# Shaping a Nanobody Around a Loop Methionine of a SnoaL-like Protein

A methionine, with its long, flexible, nonpolar side chain, stood out in a loop at the modelled binding site of the target, a SnoaL-like domain-containing protein from Actinomycetes. The site also took in a helix, strands and a proline-bearing loop. The binder was a nanobody (VHH) of 117 residues.

Target sequence: MTDQTDRQDISDVLVRYATGIDRRDWPLFRTVFTDDCELDYGEIGTWHGVDAVVDFMVSAHEMAGHTLHRITNQAIDAHGDTATARAYVDALIMAPDNTSGVNAVGFYDDEFVRTDAGWRIRRRRFTTVLVRTVRP

Starting nanobody: QLQLVESGGGLVQAGGSLRLSCTASGSTSAMGWFRQGPGKEREFVAVIYLYNGEIYYVDSVKGRFTISRDNAKNTLYLQMNSLKSEDTAVYYCAAVGKYNGRSRKYWGKGTRVTVSS

Co-folded model of the target and the binder:
């Protein structure tokens, strides 16, 4: 596979992350990560293994109203069967009536590995830039 | 299966107060109150997200209702003050919880609140 193909596939994983959450498609979301993944979201929490990650994401989003995760400014560096990426995340997570919620903005720093099923995130660090209340 | 048991409903005069409770049989990560009035669809009332502590209310209850949680008891509360006839509804507890390794949303059977004029 060329580096250009790998970059597109890795970008597709980042998009699938957002799609899985925003549609509450947890089987799809699970395919973003390796089974042994590690996520570090700072004061929000840390999780080891894809089961823990899915459980947290369900807890944060299942009772939400609309959610929208934008994954932008993707800087991807792929070398053989591993890659790193930095992306910006801009997420809206609304209360069930969609009138107020939170806007979380920050960075994902991700480590990817190529598996038999394609590229997956093995390690993620989320760095918060801003968390603010969204009101009518 | 996670079980949610509501209590505290009853008959109260307008202007009065009630406190609803919802006890969960296991760990929860988000909990909230919804209500269904006569002939209406179920509507959101209040929610607390445990991962960040954020609390949201529907506008019609802001300043009158307060949601809170006792984490040690897995119990969610809804303090309802200055009750109005339009608050008459069956109030349902909802939670996201884990059972047999799977997280999903659960509903209580509800507790009836009747506000008389």
């Amino acid at each position: 596979m060329t580096d250009q193909t790998d970059r597109q596939d890795i970008s597709d994983v980042l998009v699938r992350y957002a799609t899985g959450i925003d549609r509450r498609d947890w089987p799809l979301f699970r395919t973003v990560f390796t089974d042994d993944c590690e996520l570090d979201y700072g004061e929000i929490g840390t999780w080891h293994g894809v089961d823990a990650v899915v459980d947290f994401m369900v807890s944060a989003h299942e009772m939400a109203g609309h959610t929208l995760h934008r994954i932008t400014n993707q800087a991807i560096d792929a070398h053989g069967d591993t890659a790193t990426a930095r992306a910006y995340v801009d997420a809206l997570i609304m209360a069930p009536d969609n009138t107020s919620g939170v806007n979380a903005v920050g960075f994902y720093d991700d480590e990817f590995v190529r598996t038999d099923a394609g590229w997956r995130i093995r390690r993620r660090r989320f760095t918060t830039v801003l968390v603010r209340t969204v009101r009518p | 299966q996670l079980q949610l048991v509501e209590s505290g409903g009853g008959l109260v005069q307008a202007g009065g107060s009630l406190r609803l409770s919802c006890t969960a049989s296991g760990s929860t990560s988000a909990m909230g109150w919804f209500r269904q009035g006569p002939g209406k669809e179920r509507e959101f009332v209040a929610v607390i997200y445990l991962y960040n502590g954020e609390i949201y209310y529907v506008d019609s209850v802001k300043g009158r209702f307060t949601i809170s949680r006792d984490n040690a008891k897995n119990t969610l509360y809804l303090q309802m003050n200055s009750l109005k006839s339009e608050d008459t509804a069956v109030y349902y507890c909802a939670a996201v919880g884990k059972y047999n390794g799977r997280s999903r949303k659960y509903w209580g059977k509800g507790t009836r609140v009747t506000v008389s004029s």

Numbering runs sequentially along each chain and follows no antibody scheme. All structures and binding effects here were predicted by a model, and experiments might show otherwise. Each design was compared with the current lead, initially the starting nanobody.

## The target helix and M63

The binder change K98Y was predicted to weaken binding greatly. The lysine had rested against target D55 and formed a salt bridge with it, whereas the tyrosine design could not be placed reliably on the target. A bulky, rigid ring may have been a poor partner for this acidic spot.

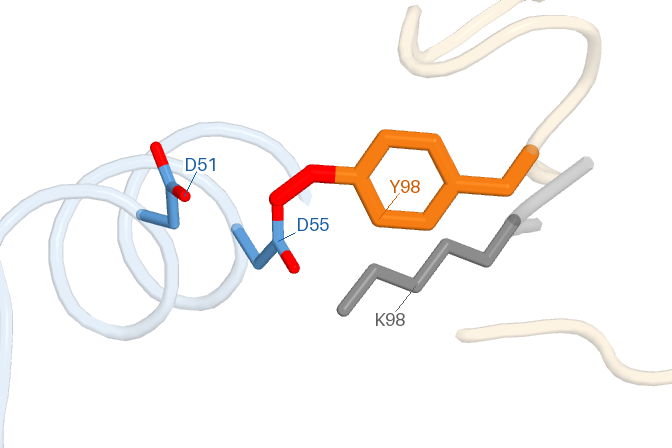
K98Y beside target D51 and D55, with the old side chain in gray, the new one in orange and target residues in blue. In every panel, a dashed line is a polar contact in that particular model; the text follows the consensus of the predictions, so the two can differ.

V96E also brought a large predicted weakening. Binder V96 had made nonpolar contact with target M63, and with glutamate no dependable binding arrangement emerged. A carboxylate pressed against methionine would shed water without gaining a countercharge, a plausible source of the penalty.

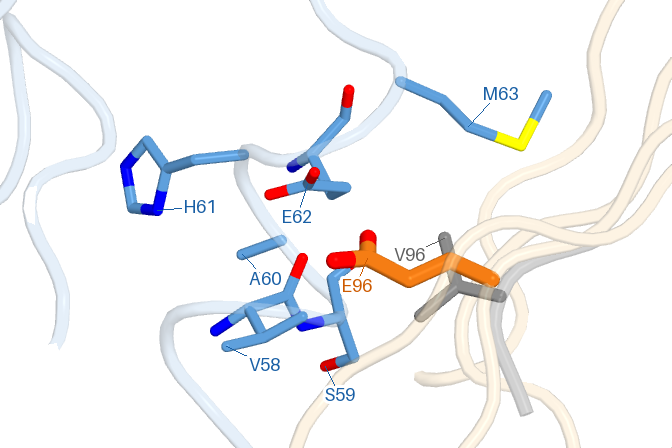
V96E laid onto the earlier design's pose, with target V58 through M63.

With K105H, binding was predicted to be much weaker. Binder K105 had lain against target M63, but the variant's position on the target was uncertain. Lysine has a flexible hydrocarbon stem beneath its charge, and the shorter histidine ring perhaps could not supply the same surface.

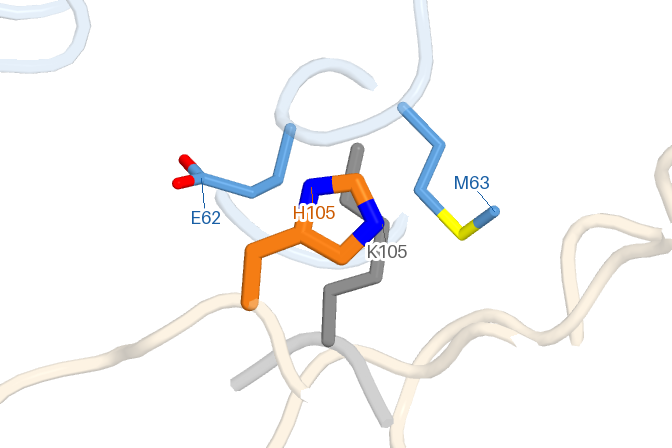
K105H next to target E62 and M63.

G32F was predicted to weaken binding sharply. Binder G32 had only grazed target M63, and adding a phenyl ring left no trustworthy model of the complex. Sparse contact around a glycine need not mean there is room for a large side chain.

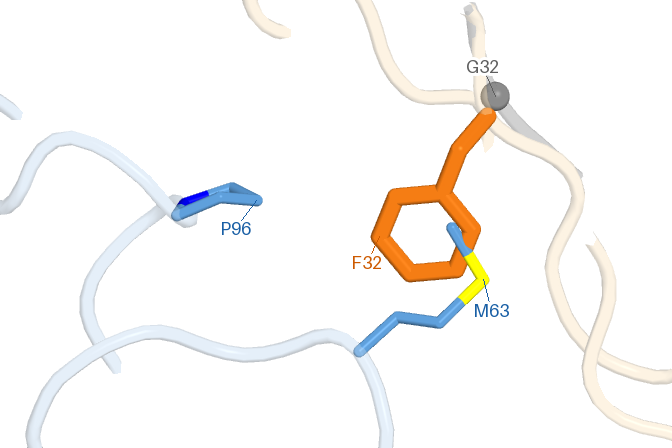
G32F laid onto the earlier design's pose, near target M63 and P96.

Leucine at the same position, G32L, likewise weakened predicted binding severely. The glycine's light touch on target M63 again gave way to an uncertain complex. Since aromatic and aliphatic replacements fared alike, the likely problem was bulk, or a backbone shape that depended on glycine.

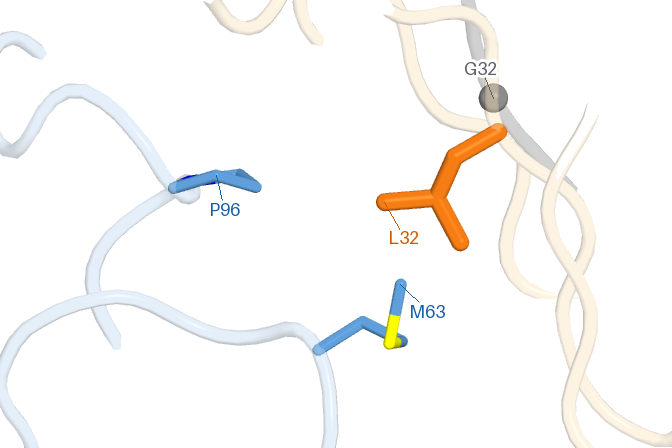
G32L with target M63 and P96.

A94Y produced another steep fall in predicted binding. Binder A94 had sat at the fringe of target M63, and the tyrosine design found no convincing placement. The ring may have crowded the methionine or neighbouring binder residues.

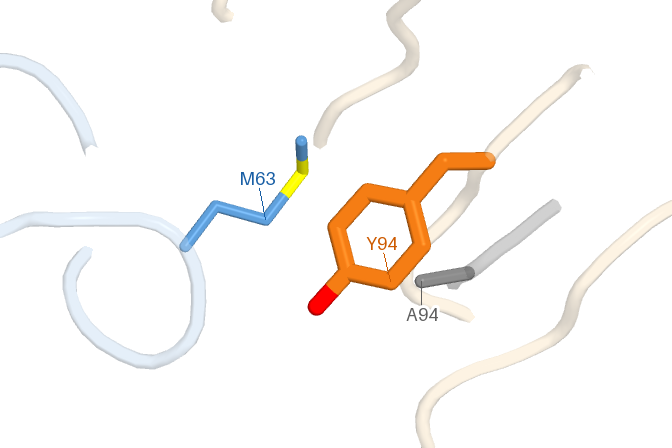
A94Y beside target M63.

S29I was predicted to weaken binding, though less drastically. Binder S29 had rested on target S59, while the isoleucine design could not be positioned with confidence. A larger, wholly nonpolar group may have suited this small polar neighbour poorly.

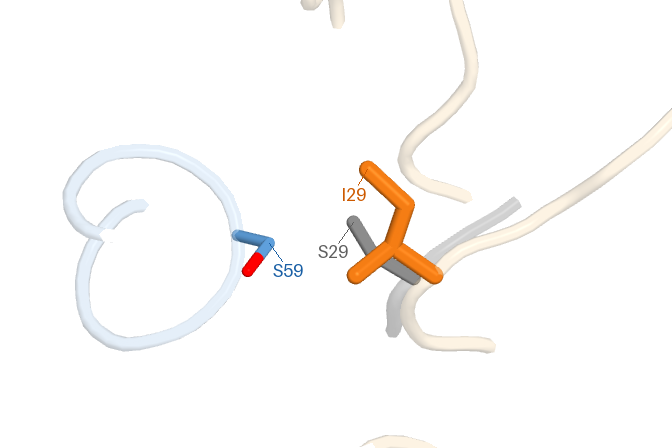
S29I facing target S59.

S29T left predicted binding about the same. Threonine preserved the contact with target S59, although binder Y56 lost its contact with target S100. Threonine is branched like isoleucine, so its smaller size or its hydroxyl probably explained the tolerance. The starting nanobody remained the current lead.

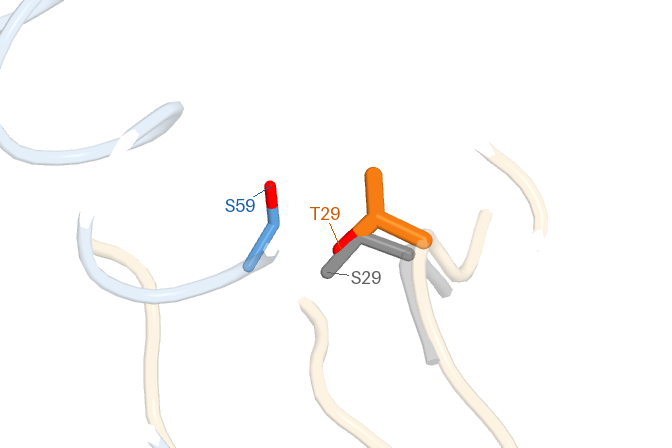
S29T facing target S59.

## The target loop around A95 and P96

The binder change Y56F was predicted to strengthen binding. Tyrosine had covered target A95, S100 and G101; phenylalanine kept those contacts and also reached V102. Removing the hydroxyl may have let the ring settle more closely on this largely nonpolar patch. This design became the current lead.

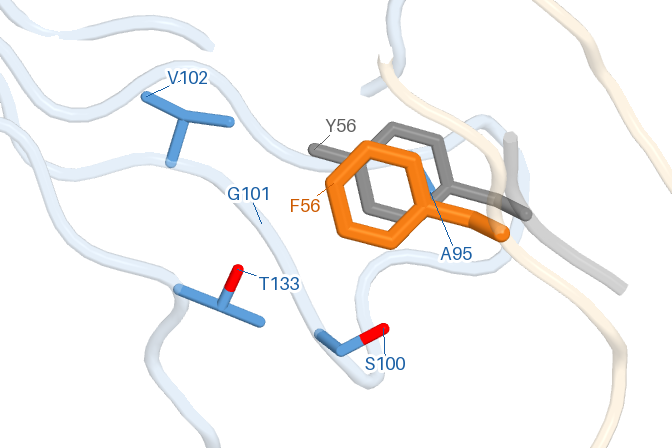
Y56F among target A95, S100, G101, V102 and T133.

Adding V47I made no appreciable difference to predicted binding. Isoleucine pressed against target M63 and P96, which valine had scarcely reached, but binder Y49 stopped packing against M63. The gain and loss may have cancelled, and the change was not kept.

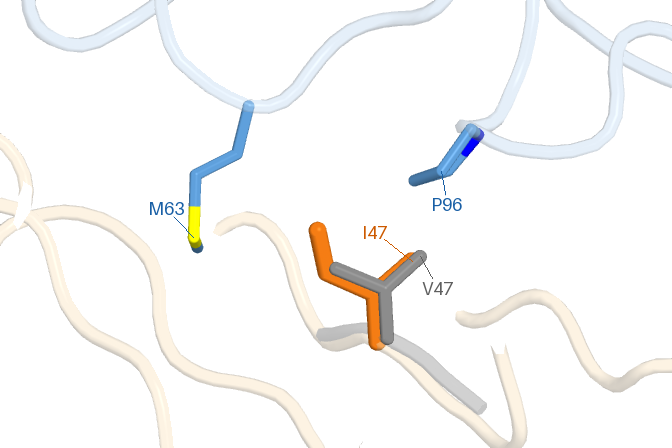
V47I near target M63 and P96.

F56S was predicted to weaken binding greatly. Where the binder's ring had spanned target A95 and S100 through V102, serine merely brushed A95. Binder Y49 also lost its hydrogen bond and packing with target M63, and binder E54 lost contact with target V102. The ring thus seemed to support neighbouring interactions as well as its own.

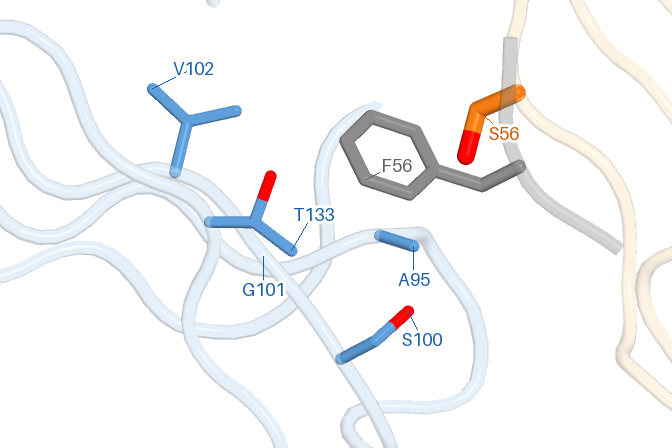
F56S with target A95, S100, G101, V102 and T133.

Y49W strengthened predicted binding. Like tyrosine, tryptophan hydrogen-bonded to the backbone of target M63, but its packing shifted from that residue to target A64, I93, M94 and A95. Indole combines an NH donor with a broad nonpolar face, which probably helped it bridge the two loops. The current lead now carried Y49W/Y56F.

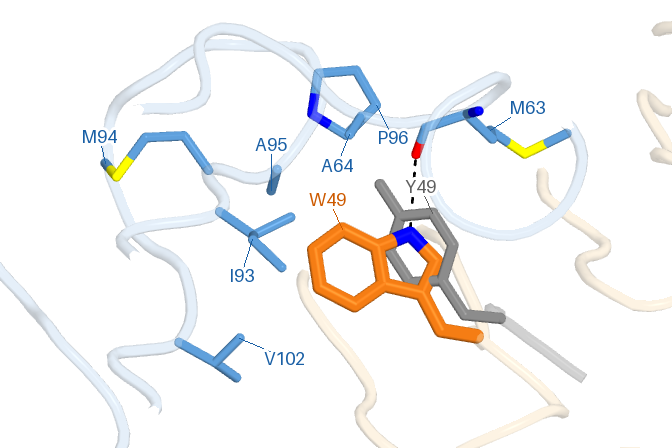
Y49W amid target M63, A64, I93 through P96, and V102.

## Across the site, from D55 to V102 and I44

For S103G, the prediction was weaker binding. Glycine kept the binder's backbone hydrogen bond to target D55, but gave up serine's side-chain bond to it and the packing against target V58 and S59. Binder K98 lost its salt bridge to D55, and binder W49 lost its bond to target M63 and contact with M94. New contacts, including a backbone hydrogen bond from binder G101 to D55, apparently did not compensate. The serine, which may have helped align the binder on the helix, was retained.

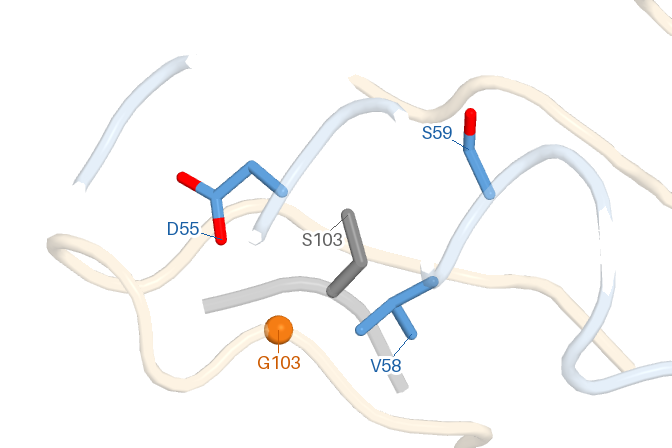
S103G alongside target D55, V58 and S59.

F56T was predicted to weaken binding by a wide margin. Threonine still touched target A95 and S100 but no longer reached target G101 or V102, and binder W49 lost its hydrogen bond to target M63. Packing around M63 was also rearranged. As with serine, a short polar side chain seemed unable to replace the ring, and phenylalanine stayed.

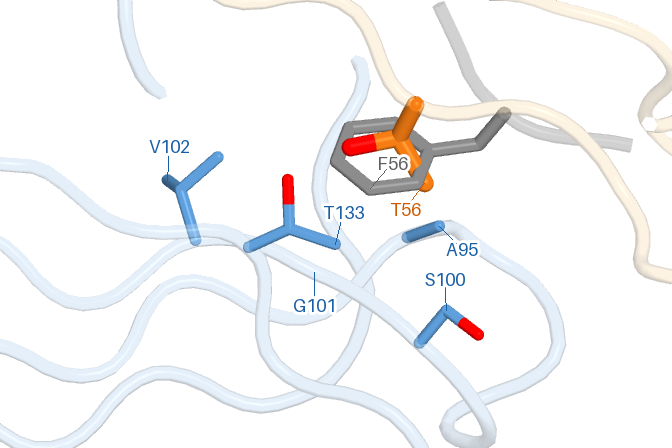
F56T with target A95, S100, G101, V102 and T133.

With N52T, binding was predicted to strengthen. Binder N52 had made no consistent target contact, whereas threonine lay against target I44, plausibly through its methyl group. Binder Y51 also gained contact with I44 and a hydrogen bond to target S59, and binder S29 regained contact with S59. Some of the benefit may therefore have been indirect. The change joined the current lead.

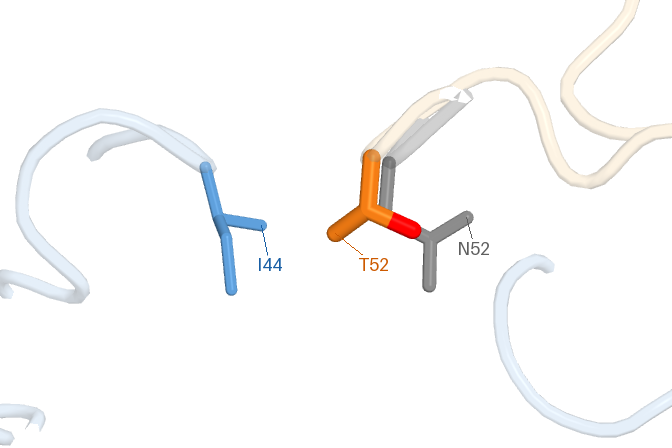
N52T beside target I44.

K98N left predicted binding essentially unchanged. Binder N98 formed a hydrogen bond with target D55 in place of lysine's salt bridge, suggesting that a suitably sized polar partner could serve without a positive charge. The current lead kept its lysine.

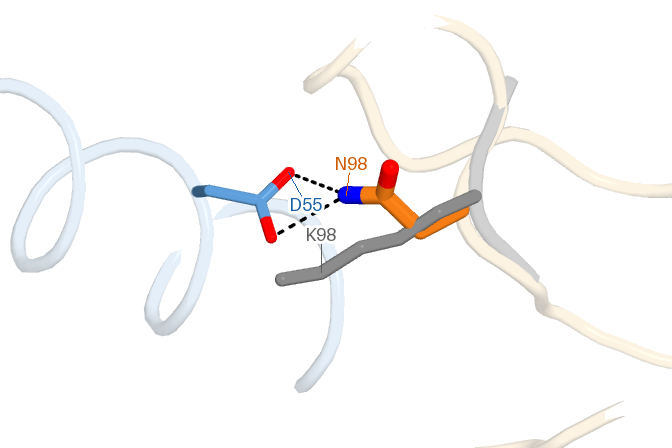
K98N beside target D55.

## The assembled interface

The best design overall was Y49W/N52T/Y56F. It was predicted to bind far more strongly than the starting nanobody, and its interface was modelled with confidence.

Final nanobody: QLQLVESGGGLVQAGGSLRLSCTASGSTSAMGWFRQGPGKEREFVAVIWLYTGEIFYVDSVKGRFTISRDNAKNTLYLQMNSLKSEDTAVYYCAAVGKYNGRSRKYWGKGTRVTVSS

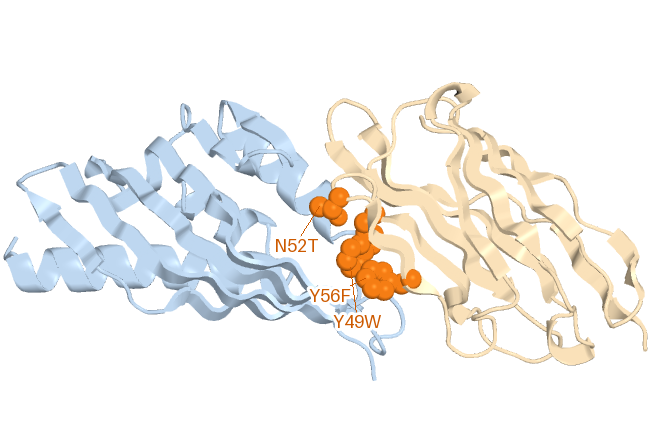
The whole final complex, with the target in pale blue, the binder in pale orange and the side chains of Y49W/N52T/Y56F as orange spheres.

The predictions favored broad aromatic surfaces against the target's I93 to V102 segment: tryptophan at binder position 49, which also bonded to the M63 backbone, and phenylalanine at 56. Threonine was preferred to asparagine at binder position 52, beside target I44. Binder F34 and F44 covered target P96 and binder Y51 lay along the helix, although these were never varied.

Around target M63, the predictions favored keeping the binder's small G32 and A94, nonpolar V96 and long, flexible K105. Along the helix they favored polar binder residues: serine at 103 and lysine or asparagine at 98 for target D55, and serine or threonine at 29 for target S59. The binder changes to avoid, by these predictions, were bulk at 32 or 94, glutamate at 96, histidine at 105, tyrosine at 98, isoleucine at 29, glycine at 103 and small polar side chains at 56.